The target was a DUF6782 domain-containing protein from Actinomyces, possibly one domain of a longer chain. Its site ran along a helix with a largely nonpolar face and a charged start, taking in an adjacent strand and parts of neighboring helices.

Target sequence: MIDPVDRRESALLAVAHSYGVTVHRADLLPGERGRFEASQSRILISRGLTVGQEVATLAHEVVHARRGDDGHQEAAVERFVDEEAARLIITAAAYRDAEQVEGPDLWGIARHLDVTPGLVLAWQRAARRLPAILAS

Starting 74-residue minibinder: SRSRDNLNAFDSPTEQRIAALVDRIAALKREGTPEAKREIIAALKELAAVFAEEPGSTPEENELAVAIVLLPDF

Co-folded model of the target and the binder:
Amino acid sequence: MIDPVDRRESALLAVAHSYGVTVHRADLLPGERGRFEASQSRILISRGLTVGQEVATLAHEVVHARRGDDGHQEAAVERFVDEEAARLIITAAAYRDAEQVEGPDLWGIARHLDVTPGLVLAWQRAARRLPAILAS
Amino acid sequence: SRSRDNLNAFDSPTEQRIAALVDRIAALKREGTPEAKREIIAALKELAAVFAEEPGSTPEENELAVAIVLLPDF
Repeated sequence: MIDPVDRRESALLAVAHSYGVTVHRADLLPGERGRFEASQSRILISRGLTVGQEVATLAHEVVHARRGDDGHQEAAVERFVDEEAARLIITAAAYRDAEQVEGPDLWGIARHLDVTPGLVLAWQRAARRLPAILAS
Repeated sequence: SRSRDNLNAFDSPTEQRIAALVDRIAALKREGTPEAKREIIAALKELAAVFAEEPGSTPEENELAVAIVLLPDF
């Protein structure tokens, strides 16, 4: 049985391709969802992710690829990349609609948007840091 | 043979159309002329139409997918 391809995933895969970056499913370390390997121009995505996890992870690795990040990054950089990935995937309008329906329920909002709670939190952090972009 | 694990091999005609459109948009972004910007708009409309051909899509999902293609330059 072939799983349907999510439109967000299709777009992110095509963007990676435009950077000259190939994307592969692989067995990664326990707890590791994805990795961008700059020297090999490739993104690795862990097997066994939900659709929401895969989309969120792919967005994160595409941001690393856009930035040209090589190797391990400090936590502040990883948080920034998460925030940028959230901005790619979650529009202010979609967030507002999800929050209106679900209330201040992190899991409910993530389920409604079909992403991860971590990506929703990253979006919320970005909204607090850059309100002119997200609020207006 | 095609690798099952290669997510952007673009083996189907639809995937090939998407890849070609995104490559064209990327090239036009590098040009940066007013004419290139008009061609980007036309290519994005074509990309939206390709996304809309796939079953199960909503206009909102297709608009987001097009926006993802456009936004990587931020």

The binder initially laid its N-terminal loop along target V23 to R25 and set its helices against the stretch from target R7 to H17. All structures and binding outcomes here were computed, and none was measured. Each mutant was built on the baseline, the best design up to that point, and every substitution was in the binder.

## Mutant 1

With D5W, L7A and L71I, predicted binding went down sharply. No reliable complex emerged. D5 had formed a salt bridge with target R47, L7 had lain against target L13, V23 and R25, and L71 had touched target L88, but the loss could not be assigned among them.

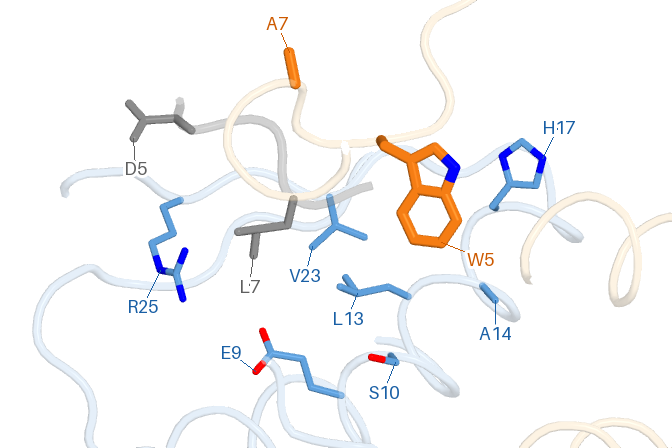
D5W and L7A overlaid on the earlier pose near target L13, V23 and R25, with old side chains gray, new ones orange and target residues blue. These views use one predicted model apiece and draw its polar contacts as dashes; the text goes by what most predictions agree on, which may be fewer bonds.

## Mutant 2

In the D5N, E54M, P72L mutant, the modelled interaction was strengthened, and it became the baseline. Loop residues 5 and 54 gave up salt bridges: N5 hydrogen-bonded to target R47, while M54 lay against target V5 and R7. In helix 3, P72 had only grazed target R66, whereas L72 reached target V15 and Y19. Added nonpolar contact plausibly outweighed the lost charge pairs.

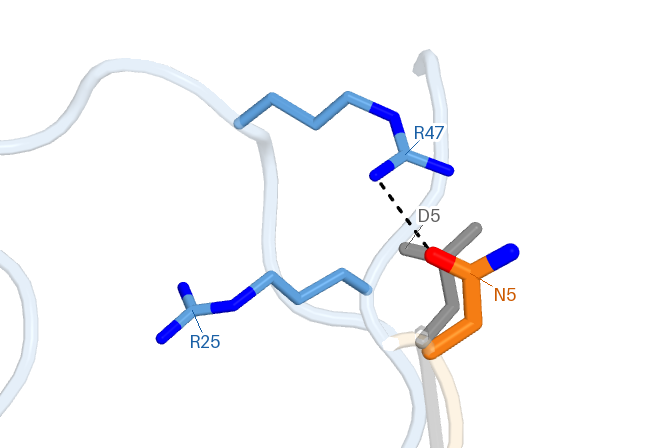
D5N beside target R25 and R47.

## Mutant 3

The predicted change for A65K, L72I and D73E was a large decrease. The binder could not be placed reliably. A65 had sat against target R7, where lysine would bring bulk and a like charge, though the substitutions beside target V15 and R66 may also have contributed.

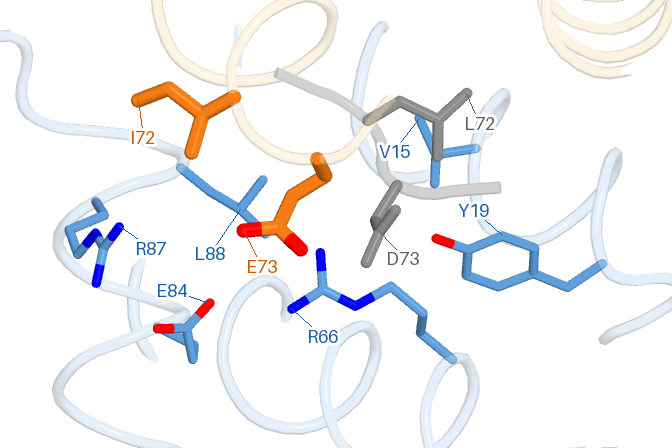
L72I and D73E overlaid on the earlier pose near target V15, Y19 and R66.

## Mutant 4

Computationally, the binder carrying D23T, E61L and I68D bound far less well than the baseline. Its placement was uncertain. D23 and E61 had been marginal, but I68 had nestled among target R8, A11, L12 and I89, making a charge in that largely nonpolar spot the likeliest cause.

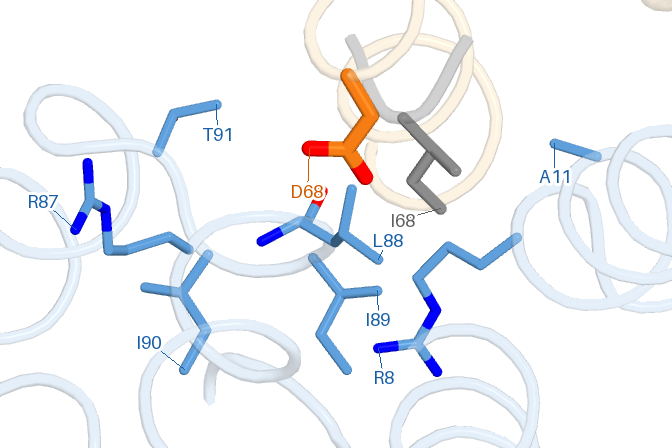
I68D overlaid on the earlier pose near target R8, A11 and I89.

## Mutant 5

With N8V, L71I and D73A, predicted binding stayed about level, and the baseline was kept. The pose shifted. V8 traded asparagine's hydrogen bonds to the target backbone for a backbone pairing with target V23 and contact with target I2. I71 still touched target L88, while A73 let go of target R66.

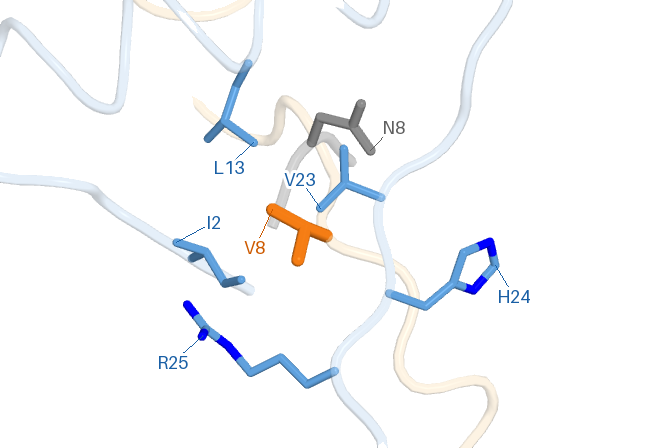
N8V near target I2, L13 and V23, with the old binder overlaid on the new pose.

## Mutant 6

In the N6F, L7M, P55E mutant, the modelled interaction was greatly weakened. F6 spread from target H24 onto target L13, V23, R25 and I45, but the pose moved, M7 lost leucine's backbone pairing with target V23, and N5 lost its hydrogen bonds. E55 kept its backbone bond to target R7. The aromatic ring may have gained its place by displacing the loop.

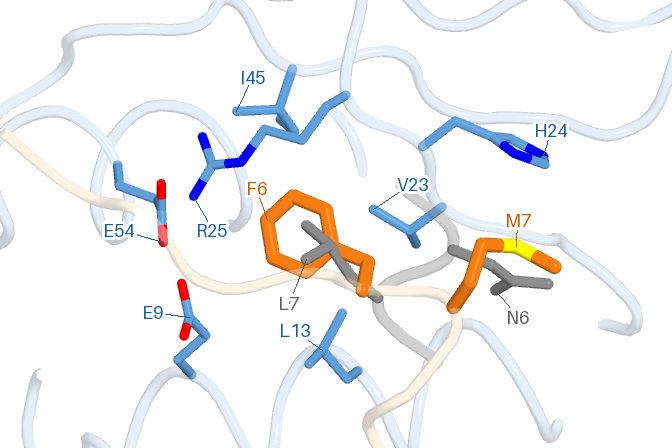
N6F and L7M near target L13, V23, H24 and R25.

## Mutant 7

For L7D, E61R and I68V, the prediction was a steep fall in binding. No dependable pose was found. Aspartate replaced a nonpolar contact with the target strand, arginine added positive charge near target R7, and valine shortened the side chain facing target L12. Any could have mattered.

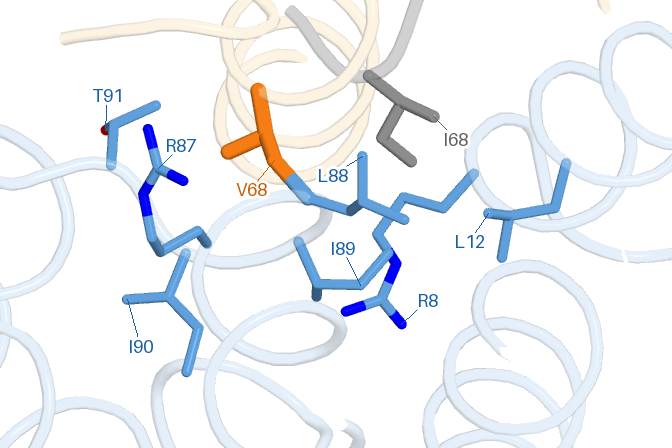
I68V near target R8, L12 and I89.

## Mutant 8

Computationally, the binder carrying L7V, D23N and D73L bound far better and became the baseline. V7 kept contact with target V23 and R25 but lost target L13 and the backbone pairing. In helix 1, previously marginal position 23 now hydrogen-bonded to target H17 and touched S18. L73 left target R66 and only brushed V15, S18 and Y19.

Nearby, binder V69 gained target A11 and V15, and binder L72 gained target V62. Removing two acidic side chains may have let the helices seat more closely, though no substitution was tested alone.

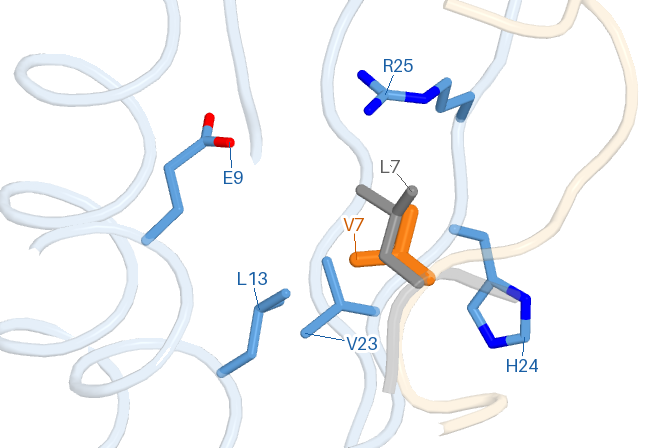
L7V near target L13, V23 and R25.

## Mutant 9

With N5E, M54E and L72P, predicted binding dropped steeply. No credible complex formed. N5 had become peripheral, so the likelier causes were the two reversions, which removed methionine from target V5 and R7, and leucine from target V15, V62 and L88.

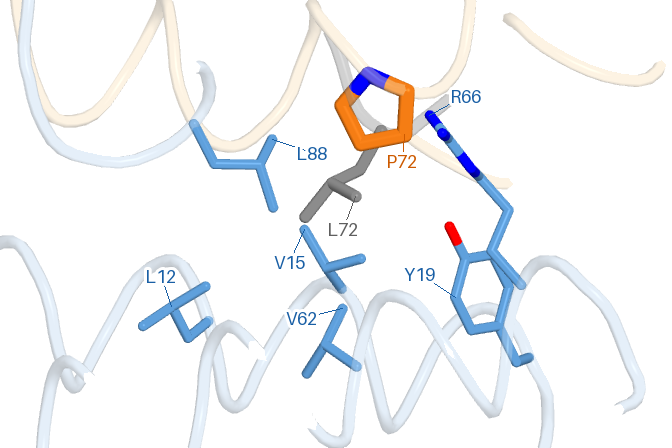
L72P near target V15, Y19, V62 and L88.

## Mutant 10

In the R4H, D11E, L72K mutant, the modelled interaction was much weaker. The pose was unresolved. Binder R4 and D11 had contributed little contact, which pointed to lysine being a poor match for the hydrophobic pocket that L72 had occupied.

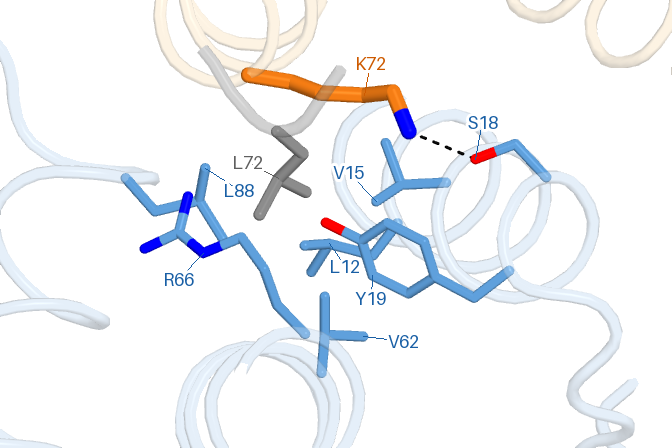
L72K near target V15, V62, R66 and L88.

## Mutant 11

The predicted effect of D11A, V22Y and V69F was a large loss. The model found no convincing arrangement. D11 had made no steady contact, but V22 had rested on target A14 and V15, and V69 on target A11 and V15. Aromatic rings probably did not fit these close helix contacts.

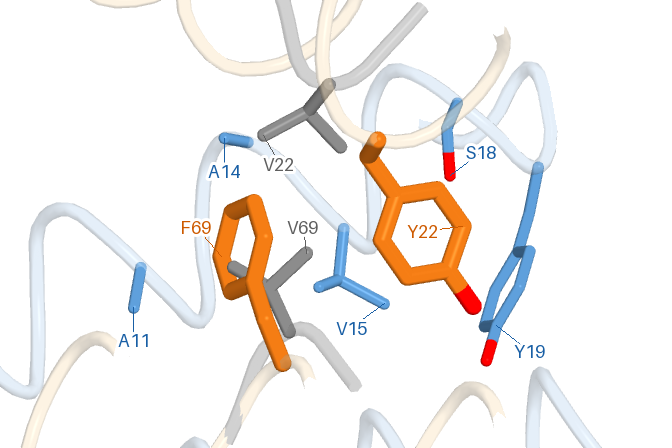
V22Y and V69F facing target A11, A14 and V15.

## Mutant 12

Computationally, the binder carrying R2T, N8Q and F51S fell far below the baseline. R2 had been peripheral, and Q8 kept the hydrogen bond to target V23. In helix 2, S51 retained the backbone bond to target R7 but lost the ring's packing against target R7 and A11. Binder V69 also lost its contacts, suggesting that F51 had supported the surrounding interface.

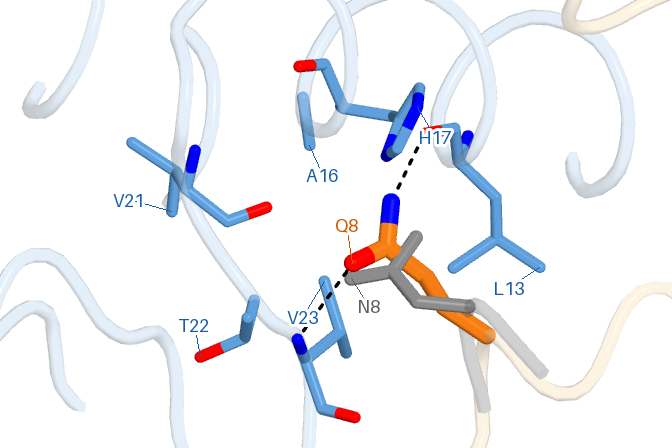
N8Q near target T22 and V23.

## Mutant 13

With F10H, A65L and L72Q, predicted binding declined heavily. No trustworthy pose remained. The substitutions put more polar groups against target L13 and H17 and into the pocket by target V62, and added bulk beside target R7. Their effects could not be separated.

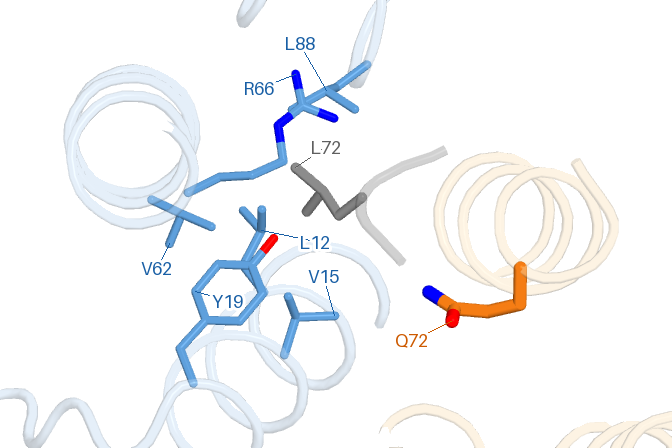
L72Q overlaid on the earlier pose near target V15, V62 and L88.

## Mutant 14

In the R4I, A65G, L72Y mutant, the modelled interaction was weakened. I4 gained target H24, and Y72 kept leucine's partners while adding others, including target L12, V63 and a hydrogen bond to the A59 backbone. However, G65 scarcely reached target R7, and binder V69 lost target V15. Glycine may have loosened helix 3, or tyrosine may have pushed it outward.

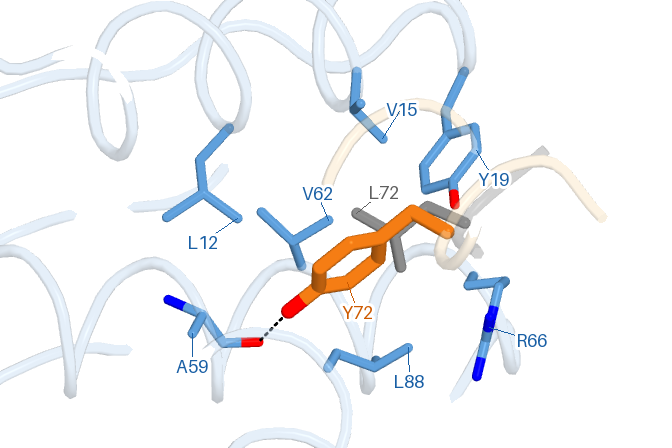
L72Y near target L12, V15, A59 and V62.

## Mutant 15

For S3G, V7A and D11N, the prediction was essentially no change, and the baseline stood. G3 stayed clear of the target and N11 only grazed target D3. Binder A7 and N8 lost their hold on the strand, and M54 lost target V5, while F10 gained target A14. The strand contacts appeared dispensable in this background.

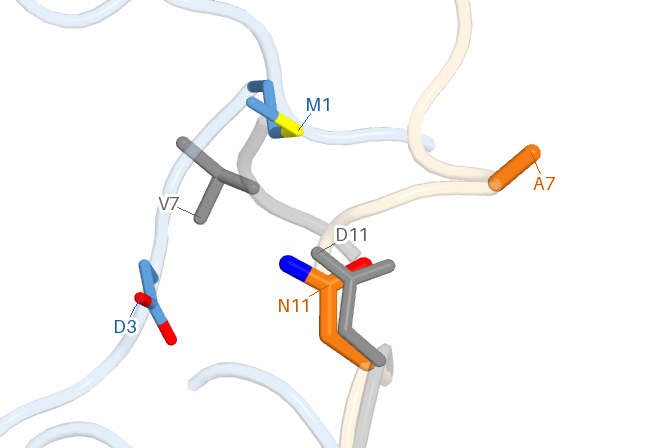
V7A and D11N, with target M1 and D3 drawn and the old binder overlaid on the new pose.

## Mutant 16

Computationally, the binder carrying V7D, E15F and N23S bound comparably to the baseline, which was retained. The loop again left the strand, and S23 lost the hydrogen bond to target H17. Position 15 in helix 1, previously without steady contact, now set phenylalanine against target S10, L13 and A14, perhaps compensating.

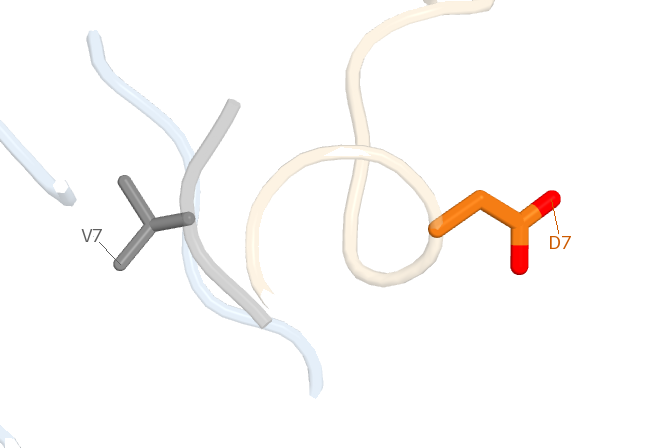
V7D with the old binder overlaid on the new pose and no target residue close enough to draw.

## Mutant 17

With V7K, I18L and A26E, predicted binding went down. K7 left the strand, and binder N23 lost its bond to target H17. L18 made firmer contact with target S10, while E26, like alanine, only skimmed target S18. The preceding mutant had tolerated similar losses, so the contacts did not fully explain the decline.

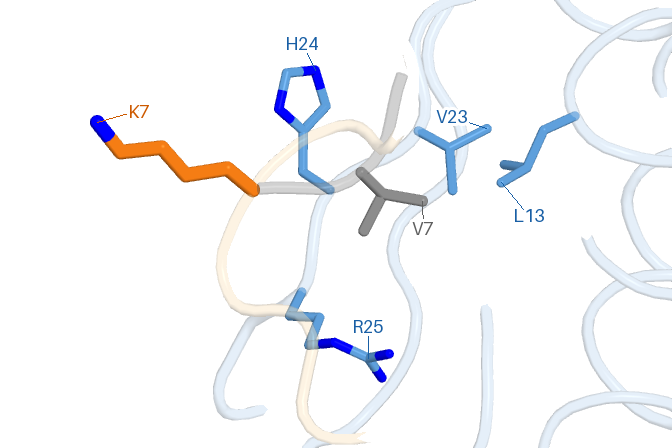
V7K near target V23, H24 and R25.

## The design and its target

Mutant 8 was the best overall, carrying D5N, L7V, D23N, E54M, P72L and D73L. It had a confidently modelled interface and was predicted to bind far better than the starting design.

Final sequence: SRSRNNVNAFDSPTEQRIAALVNRIAALKREGTPEAKREIIAALKELAAVFAEMPGSTPEENELAVAIVLLLLF

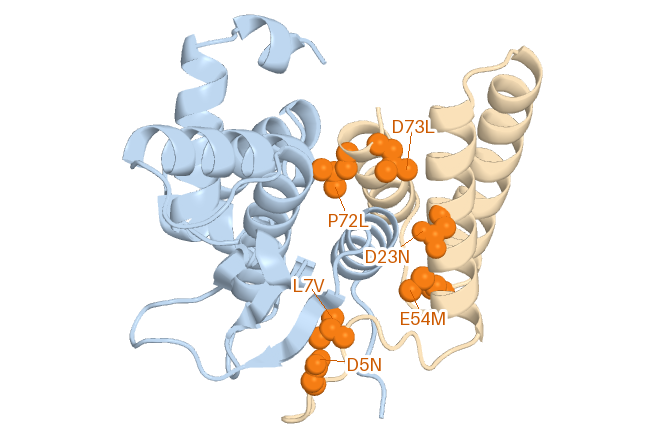
The final complex, with the target pale blue, the binder pale orange and side chains changed from the start as orange spheres.

Because substitutions came in groups, preferences at single positions remained inferences. The predictions favored nonpolar coverage of the target helix: compact valines at binder 22 and 69 over target A11, A14 and V15, isoleucine at 68 against target L12, and leucine at 72 among target V15, V62 and L88. Every mutant that replaced L72 or I68 fared worse.

Around target R7, they favored phenylalanine at binder 51, methionine at 54 and a small alanine at 65, with hydrogen bonds from binder S57, N62 and the nearby backbone. Near target H17, the favored design had phenylalanine at 10 and a neutral polar side chain at 23. Binder V7 and N8 touched the strand, but that contact seemed negotiable once the helices were well seated.

The predictions argued against charged or polar groups at 68 and 72, aromatic bulk at 22 and 69, and removing the ring at 51. Neither salt bridges nor a wider spread of contacts guaranteed better predicted binding; a close nonpolar fit along the helix appeared to matter more.